# Shaping a Minibinder to the Surface of StbB

The target was StbB, a protein from bacteria of the phylum Pseudomonadota. Its binding site combined a strand, the loop that followed it and an acidic helix. The binder was a helical protein of 71 residues. Plausible as they may seem, the structures and binding effects described here were computed, not measured.

Target sequence: MKIAVINFSGNVGKSTVAHHLLAPRLSGAEVIPIESINSDDREKEGALRGSQFDELQDELMTLQNAVVDVGASNVEDFVGLMRSYDGSHEDFDLFIVPAVSTAKQQVDTIATLRALSDLGVHASKIRLVMNMVDRKQDLNRGFARLFEFHSRSDVFSMDRDAVIYENPIFEKIKGFDRSIIEIRDDPRDYVALNAEAMENGASEAEKAHIRQMVALKRLASRVTTELDDVFKVLVR

Starting binder sequence: VEELLASMSPSSKHRARWYARIFAREYGPEAGSPDGRRALDERLAALVAKKLGMSPEFARAFLQFLAEEDQ

This is the structural model for those sequences.
């Protein structure tokens, strides 16, 4: 299973979807980042984007499962490279497009969906996930442009159950080199470790880390169940 | 130190290897001198340090560890 996570818009939670929804649920999958590496020279940057695409094609030929996280600033060039390498979009089983409800980002999302369709990607392989959803928000009103576009076109798949709600865990987990599932499955009792660290005079950095782990573990169980349900709807 | 390097997550190891392969593909032919090779290695370590949130010194050690692990 090889999945690209893509949107022209930034700040739609592509990294959250790649690292916490998709990769942990695909055996042996790691997240392959398509991103700007060096910006000292525009010609050099273009060569680096070409080298990333060539290396990606080589890796996709050897991997059973992979998740590709396409950085927003690289999406236009990535789509252009897929167009130049005829048939390269067929190396992916799915294109997952995370969206958020702001009007500008919905417009950019529609542009992304159209660009994938124009490449020849089948509508069943292009799947929207509504991300950062406020539980109190009317979904139809919040994502009205996308629902309206979907009603008029056969360009992509949109499921009302493909929803990731806002949660503190997504900000708190930044900088931890672990997925939400890995945190849920950690067998250590961080509440007990916190009590022990206070008695034994652990360093301030160690105590802060343990407290952070307590908070993450408390949030992880429900969020993991929610993400399990989204994965079932989104990855068929 | 070596124990810490071995305990780095599979995700961090993969990401560092990914950057190393891209640098080898793009810059490998151009690093024909010892000074050019050292400059390239230093740029790769700085990139890994920035992207993975570690010191450049630890990133150099990490990249060397991964290169040895892959042999």
């Amino acid at each position: 299973m090889k999945i690209a996570v893509i949107n022209f818009s930034g700040n739609v939670g592509k990294s959250t979807v790649a690292h916490h929804l998709l990769a942990p649920r695909l055996s042996g999958a790691e997240v392959i980042p398509i991103e700007s590496i060096n910006s000292d020279d525009r010609e050099k940057e273009g060569a680096l984007r070409g080298s990333q695409f060539d290396e990606l094609q080589d890796e996709l030929m050897t991997l059973q499962n992979a998740v590709v996280d396409v950085g927003a600033s690289n999406v236009e060039d990535f789509v252009g490279l897929m167009r130049s390498y005829d048939g390269s979009h067929e190396d992916f089983d799915l294109f997952i497009v995370p969206a958020v409800s702001t009007a500008k980002q919905q417009v950019d999302t529609i542009a992304t969906l159209r660009a994938l369709s124009d490449l020849g990607v089948h509508a069943s392989k292009i799947r929207l996930v509504m991300n950062m959803v406020d539980r109190k928000q009317d979904l139809n009103r919040g994502f009205a442009r996308l629902f309206e576009f979907h009603s008029r076109s056969d360009v992509f798949s949109m499921d009302r159950d493909a929803v990731i709600y806002e949660n503190p865990i997504f900000e708190k987990i930044k900088g931890f080199d672990r997925s939400i599932i890995e945190i849920r499955d950690d067998p250590r009792d961080y509440v007990a470790l916190n009590a022990e660290a206070m008695e034994n005079g652990a360093s301030e950095a160690e105590k802060a880390h343990i407290r952070q782990m307590v908070a993450l573990k408390r949030l992880a169980s429900r969020v993991t169940t929610e993400l399990d349900d989204v994965f079932k709807v989104l990855v068929r | 130190v070596e124990e810490l390097l071995a305990s780095m997550s599979p995700s961090s190891k993969h990401r560092a290897r990914w950057y190393a392969r891209i640098f080898a593909r793009e810059y490998g032919p151009e690093a024909g001198s010892p000074d050019g090779r050292r400059a390239l290695d230093e740029r790769l370590a700085a990139l890994v340090a920035k992207k993975l949130g570690m010191s450049p010194e630890f990133a150099r050690a990490f990249l060397q560890f991964l290169a040895e692990e892959d042999q």

The binder's second helix lay across the site, with support from its third. Each mutant was made from the working design, the best so far, and its substitutions were carried forward only if it improved on that design. Target residues are identified as such; all others belong to the binder.

## 1. Positions 22 and 27

The first mutant had leucine in place of Ile22 and isoleucine in place of Tyr27, both in the second helix. Ile22 had packed against target Ile37, Gln52 and Glu55, and Tyr27 against target Leu48. Scoring suggested much poorer binding. No reliable pose emerged, leaving it unclear whether the altered branching or the lost ring mattered more.

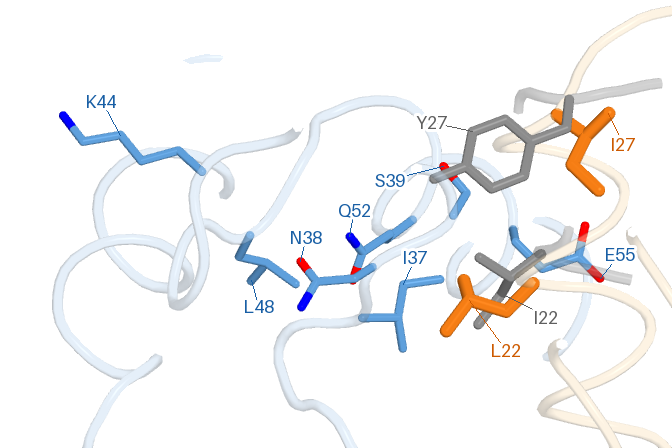
Leucine at 22 and isoleucine at 27 near target Ile37, Leu48, Gln52 and Glu55, with old side chains gray, new ones orange and target residues blue. Each close-up shows one of several predicted models, with close polar atoms joined by dashes; a bond that most other predictions lack is treated as absent in the text.

## 2. Positions 11, 18 and 47

Asparagine was put in place of Ser11, arginine in place of Trp18 and phenylalanine in place of Leu47. Ser11 had only grazed the target, and Leu47, in the third helix, had touched target Ile37. Trp18 had spanned target Ile32, Pro33, Glu55, Leu56 and Glu59, hydrogen-bonding to the Pro33 backbone. The combination was predicted to reduce affinity. Arg18 formed a salt bridge with target Glu59, but that probably could not replace the indole's broad packing and backbone bond.

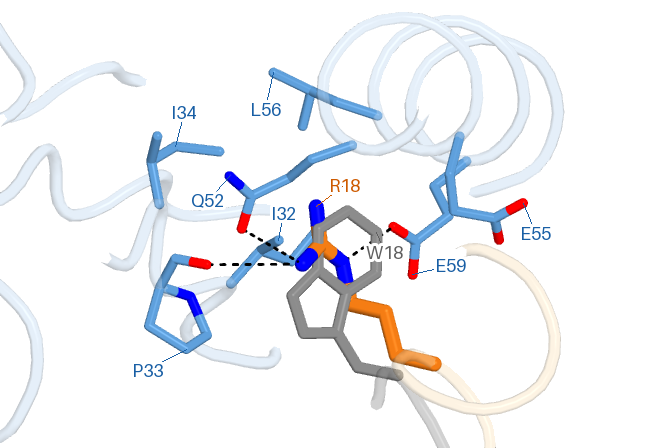
Arginine in place of Trp18, with target Ile32, Pro33, Leu56 and Glu59.

## 3. Positions 11 and 21

This mutant carried leucine in place of the lightly engaged Ser11 and glycine in place of Arg21, which had formed salt bridges with target Glu55 and Glu59. In the model it fell far below the working design, and its placement was uncertain. Glycine removed a complementary charge and may also have loosened the helix.

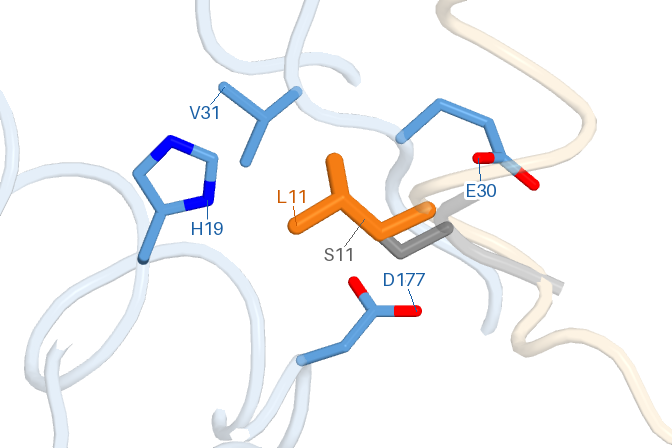
Leucine in place of Ser11, with target His19, Glu30, Val31 and Asp177.

## 4. Positions 10, 22, 26 and 51

The substitutions were alanine in place of Pro10, arginine in place of both Ile22 and Glu26, and leucine in place of Lys51. Pro10 was peripheral, whereas Ile22 was central. Glu26 had hydrogen-bonded to target Ser51, and Lys51 had engaged target Glu35 and the Ser36 backbone. Scoring pointed to far weaker binding, with no dependable pose. Crowding at 22 and the loss of polar partners were both possible causes.

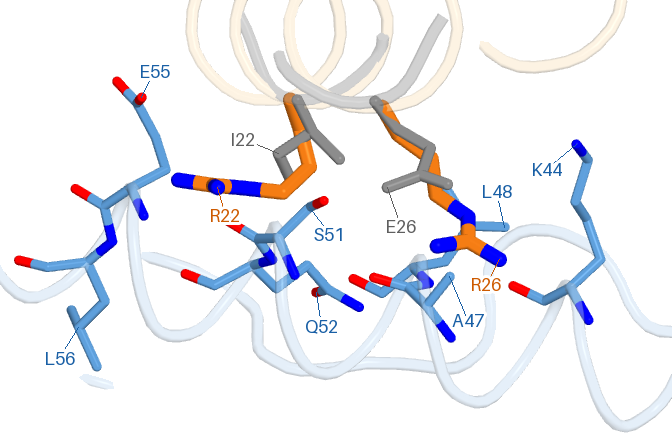
Arginines at 22 and 26, laid onto the earlier design's pose near target Leu48, Ser51, Gln52 and Glu55.

## 5. Positions 14, 18 and 30

Arginine went in place of His14, phenylalanine in place of Trp18 and tyrosine in place of Glu30. His14 had rested on target Glu30 and Ile32, Trp18 had bridged strand and helix, and the binder's Glu30 had paired with target Lys44. The modelled effect was a loss of affinity. Arg14 and Phe18 both missed target Ile32, Phe18 could not hydrogen-bond to target Pro33, and Tyr30 found no lasting partner. A weaker hold on the strand was a likely cause.

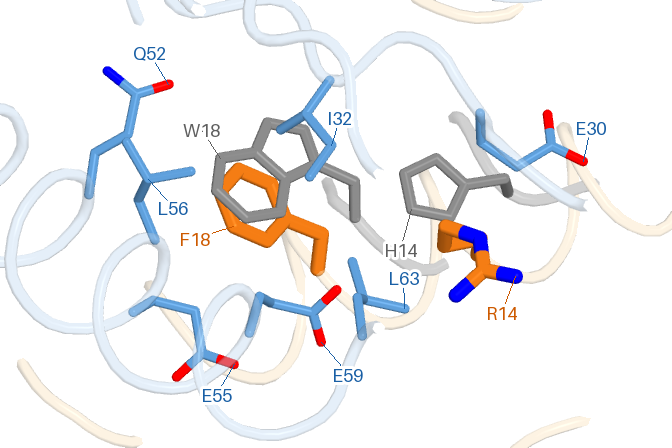
Phenylalanine at 18 and arginine at 14, with target Glu30, Ile32, Leu56 and Glu59.

## 6. Positions 11 and 14

Glutamine was introduced in place of Ser11 and phenylalanine in place of His14. Both faced the target strand, which Ser11 had scarcely reached and His14 had met at Glu30 and Ile32. The mutant was predicted to outperform the working design and replaced it. Gln11 packed against target His19 and Val31 and hydrogen-bonded to the Val31 backbone, while Phe14 covered target Glu30, Val31 and Ile32. The longer amide and nonpolar ring probably secured the strand, although their contributions could not be separated.

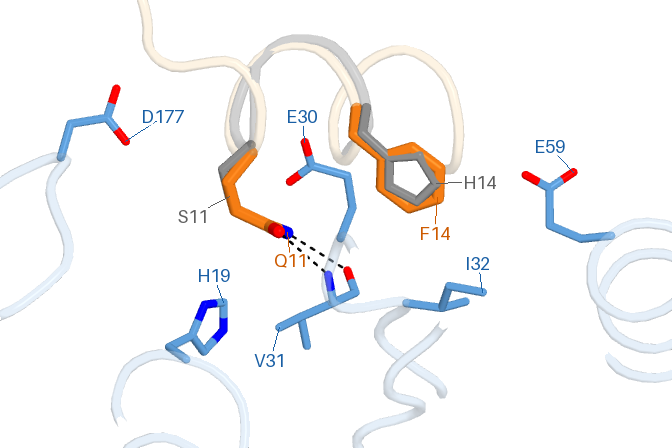
Phenylalanine at 14 and glutamine at 11, with target His19, Glu30, Val31 and Ile32.

## 7. Positions 10, 14 and 27

Next came valine in place of the peripheral Pro10, glutamine in place of the strand-covering Phe14 and leucine in place of Tyr27, which now lay against target Ile37. Scoring indicated much poorer binding. Gln14 touched only target Glu30, Val10 and Leu27 made no steady contact, and Gln11 lost target Val31. This suggested that the ring at 14 had supported its neighbour as well.

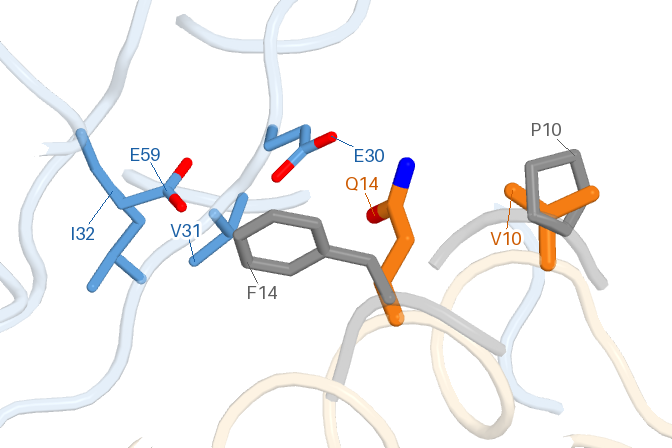
Glutamine at 14 and valine at 10, with target Glu30, Val31 and Ile32.

## 8. Positions 25, 47 and 51

Glycine stood in place of Arg25, and isoleucine in place of both Leu47 and Lys51. Arg25 had formed salt bridges with target Glu55 and Asp58, Leu47 had packed on target Ile37 and Ser39, and Lys51 had paired with target Glu35. A large drop in affinity was predicted, and no convincing complex was found. Stripping positive charge from opposite an acidic surface was a plausible explanation.

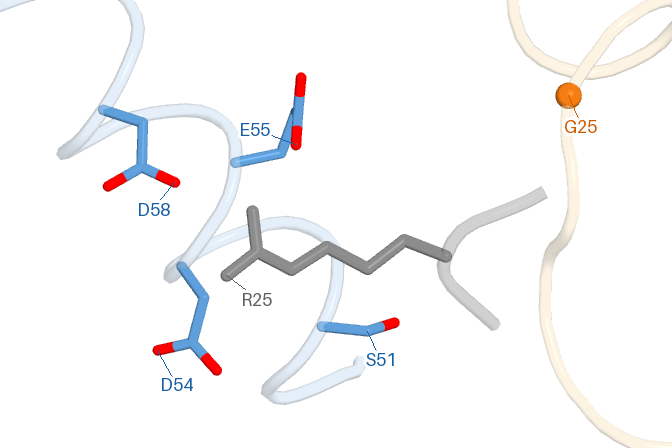
Glycine in place of Arg25, laid onto the earlier design's pose near target Ser51, Asp54, Glu55 and Asp58.

## 9. Positions 8, 19 and 46

This mutant had isoleucine in place of Met8, histidine in place of Tyr19 and leucine in place of Ala46. Of these, only Tyr19 had been firmly engaged, touching target Pro33 and hydrogen-bonding to target Glu35. The modelled binder performed about like the working design, which was retained. His19 lost target Pro33 but kept the bond to Glu35, so a smaller polar ring apparently sufficed. The other new residues hardly reached the target.

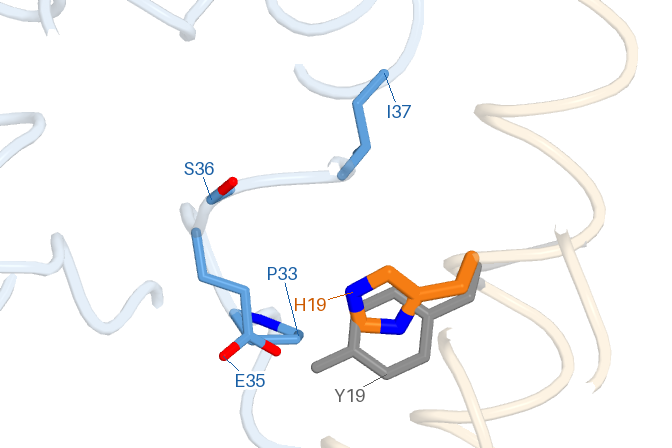
Histidine in place of Tyr19, with target Pro33, Glu35 and Ile37.

## 10. Positions 21, 26 and 47

Histidine was put in place of Arg21, tryptophan in place of Glu26 and valine in place of Leu47. Arg21 had paired with target Glu55 and Glu59, Glu26 now bonded to target Arg49 and Ser51, and Leu47 lay on the target loop. Scoring suggested far weaker binding. His21 hydrogen-bonded to target Glu55 without forming salt bridges, Trp26 merely brushed the surface, and Val47 lost target Ser39. The missing charge pairs probably accounted for much of the decline.

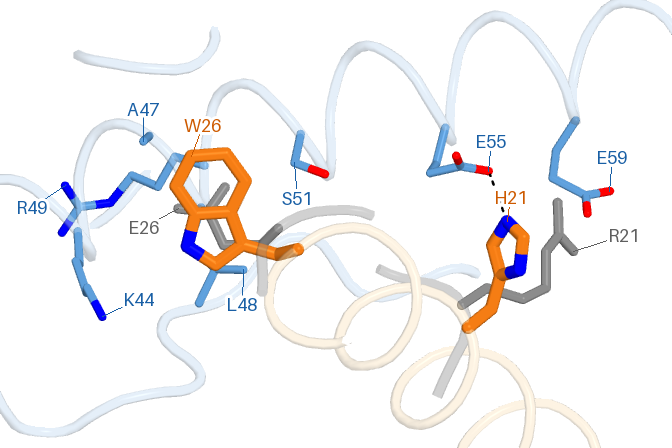
Tryptophan at 26 and histidine at 21, with target Arg49, Ser51, Glu55 and Glu59.

## 11. Positions 2, 12, 14 and 22

The substitutions were leucine in place of Glu2, threonine in place of Ser12, arginine in place of Phe14 and valine in place of Ile22. Glu2 had no steady partner, Ser12 had hydrogen-bonded to target Asp177, Phe14 had covered the strand, and Ile22 had packed between loop and helix. The set was predicted to lower affinity sharply and gave no trustworthy pose. Arg14 was a reasonable suspect, since earlier mutants lacking a ring there had also declined.

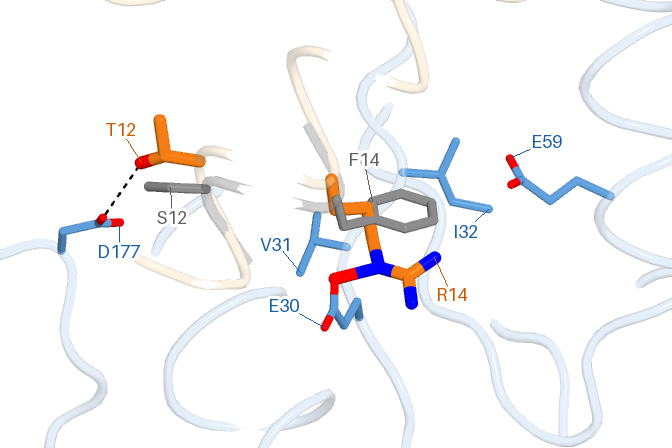
Arginine at 14 and threonine at 12, with target Glu30, Val31, Ile32 and Asp177.

## 12. Positions 22 and 27

Histidine went in place of Ile22 and glutamine in place of Tyr27, both of which had touched target Ile37. By prediction, the mutant greatly underperformed the working design. His22 kept the same neighbours, but Gln27 disengaged, Arg15 lost its salt bridge with target Glu35, and Arg25 lost packing on the target helix. More polar side chains may have suited the greasy Ile37 poorly.

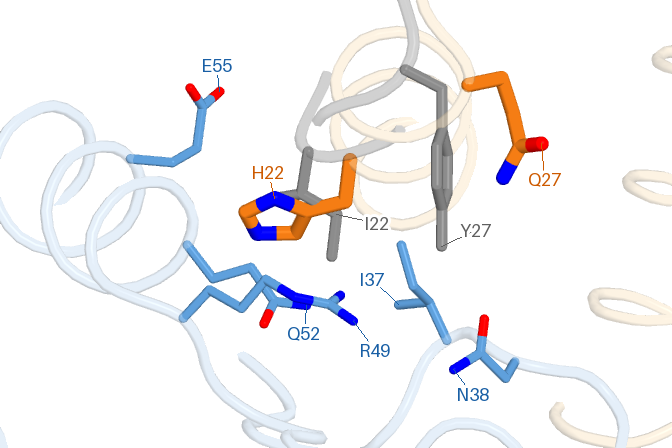
Histidine at 22 and glutamine at 27, with target Ile37, Arg49, Gln52 and Glu55.

## 13. Positions 9, 15, 22 and 25

This mutant carried threonine in place of Ser9, methionine in place of Ile22, and phenylalanine in place of both Arg15 and Arg25. Ser9, in a loop, had bonded to target Asp177, and Ile22 had packed centrally. Arg15 had paired with target Glu35, and Arg25 with target Glu55 and Asp58. Scoring implied much poorer binding. Without a credible pose no cause could be assigned, though charge at 25 had again been removed.

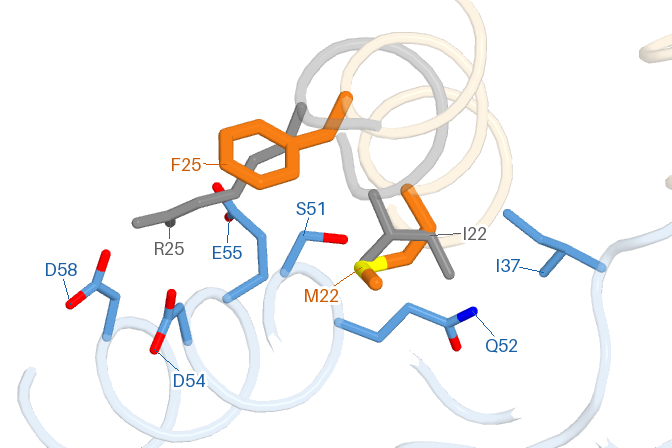
Phenylalanine at 25 and methionine at 22, with target Ile37, Gln52, Glu55 and Asp58.

## 14. Positions 10, 12, 22 and 46

Asparagine was introduced in place of Pro10, threonine in place of Ser12, valine in place of Ile22 and arginine in place of Ala46. Pro10 and Ala46 had made little or no contact, Ser12 had bonded to target Asp177, and Ile22 had met target Ile37, Gln52 and Glu55. The combination was predicted to enhance affinity and became the working design. The contacts were essentially unchanged and did not explain the gain. Because Thr12 and Val22 had also appeared in mutant 11, that decline more likely arose from Arg14 or Leu2.

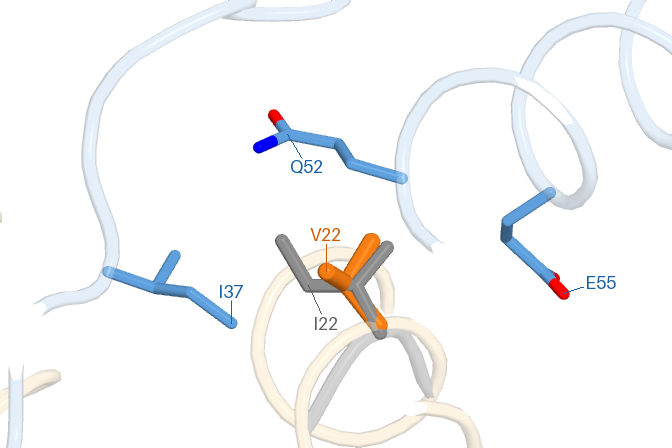
Valine in place of Ile22, with target Ile37, Gln52 and Glu55.

## 15. Positions 18, 22, 25 and 43

Phenylalanine stood in place of Trp18, alanine in place of Val22, tyrosine in place of Arg25 and glutamine in place of Arg43. Trp18 and Val22 had supplied central packing, Arg25 had paired with the acidic helix, and Arg43 had hydrogen-bonded to target Ser39. The mutant was computed to fall far short of the working design and could not be placed reliably. Smaller central side chains and lost charge could each have contributed.

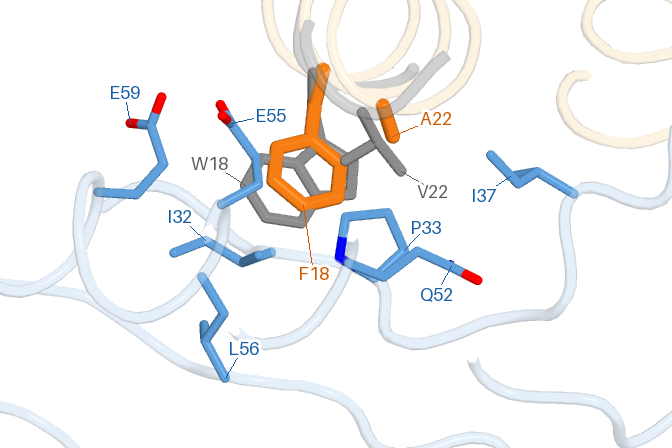
Phenylalanine at 18 and alanine at 22, with target Ile32, Pro33, Ile37 and Leu56.

## 16. Positions 1, 15 and 69

Methionine was put in place of Val1, isoleucine in place of Arg15 and leucine in place of Glu69. Val1 and Glu69 had no steady contacts, and Arg15 now rested on target Pro33 without a salt bridge. Scoring suggested better binding, and the mutant became the working design. Ile15 still packed on target Pro33, while Tyr19 gave up target Glu35 and joined Phe23 on target Ile37. A compact hydrophobic residue may have suited the proline ring, though the distant substitutions could also have helped.

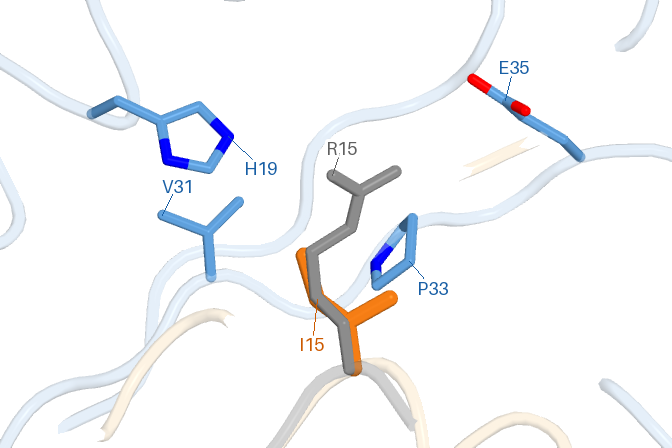
Isoleucine in place of Arg15, with target Val31, Pro33 and Glu35.

## 17. Positions 21, 26 and 47

This mutant had methionine in place of Arg21, alanine in place of Glu26 and phenylalanine in place of Leu47. Arg21 had paired with target Glu55 and Glu59, Glu26 with target Arg49, and Leu47 had touched target Ile37 and Ser39. Affinity was predicted to decrease. Met21 and Ala26 still packed against the target but formed no salt bridges, and Val22 and Tyr27 lost target Ile37. Nonpolar contact apparently could not replace matched charges.

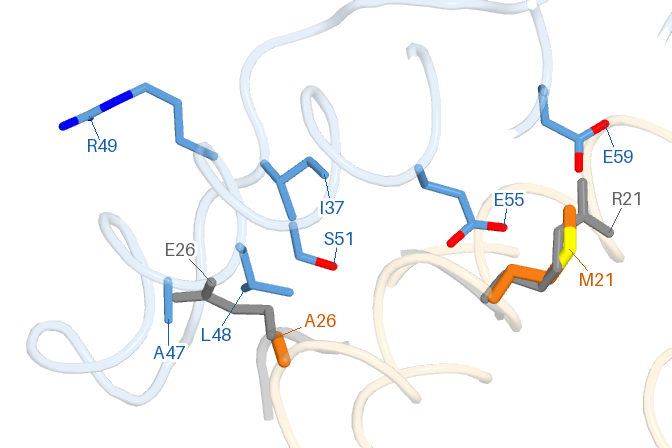
Alanine at 26 and methionine at 21, with target Arg49, Ser51, Glu55 and Glu59.

## The final design and what StbB favored

Mutant 16, which retained the substitutions of mutants 6 and 14, was the best overall. It was predicted to bind far better than the starting binder, with a confidently modelled interface.

Final binder sequence: MEELLASMSNQTKFIARWYARVFAREYGPEAGSPDGRRALDERLARLVAKKLGMSPEFARAFLQFLAELDQ

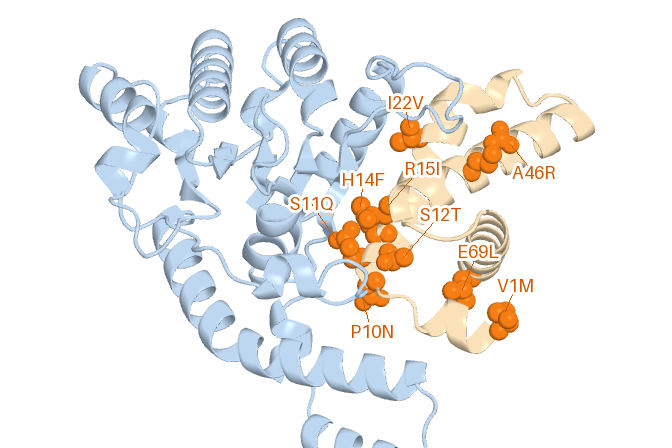
The final complex, with the target pale blue, the binder pale orange and side chains that differ from the start as orange spheres.

Because substitutions always came in groups, the preferences at single positions remained inferences. Along the target strand, the predictions favored glutamine at 11 to reach the Val31 backbone, phenylalanine at 14, isoleucine at 15, and tryptophan at 18 to bridge strand and helix. Around target Ile37 they favored a compact β-branched residue at 22, tyrosine at 27 and leucine at 47, while position 19 had tolerated histidine.

Polar partners framed this packing: small hydroxyl side chains at 9 and 12 for target Asp177, arginines at 21 and 25 for the acidic helix, glutamate at 26 for target Arg49 and Ser51, and lysine at 51 for target Glu35. The predictions argued against removing these charges, replacing Trp18, or putting long polar side chains at 14 or bulkier residues at 22.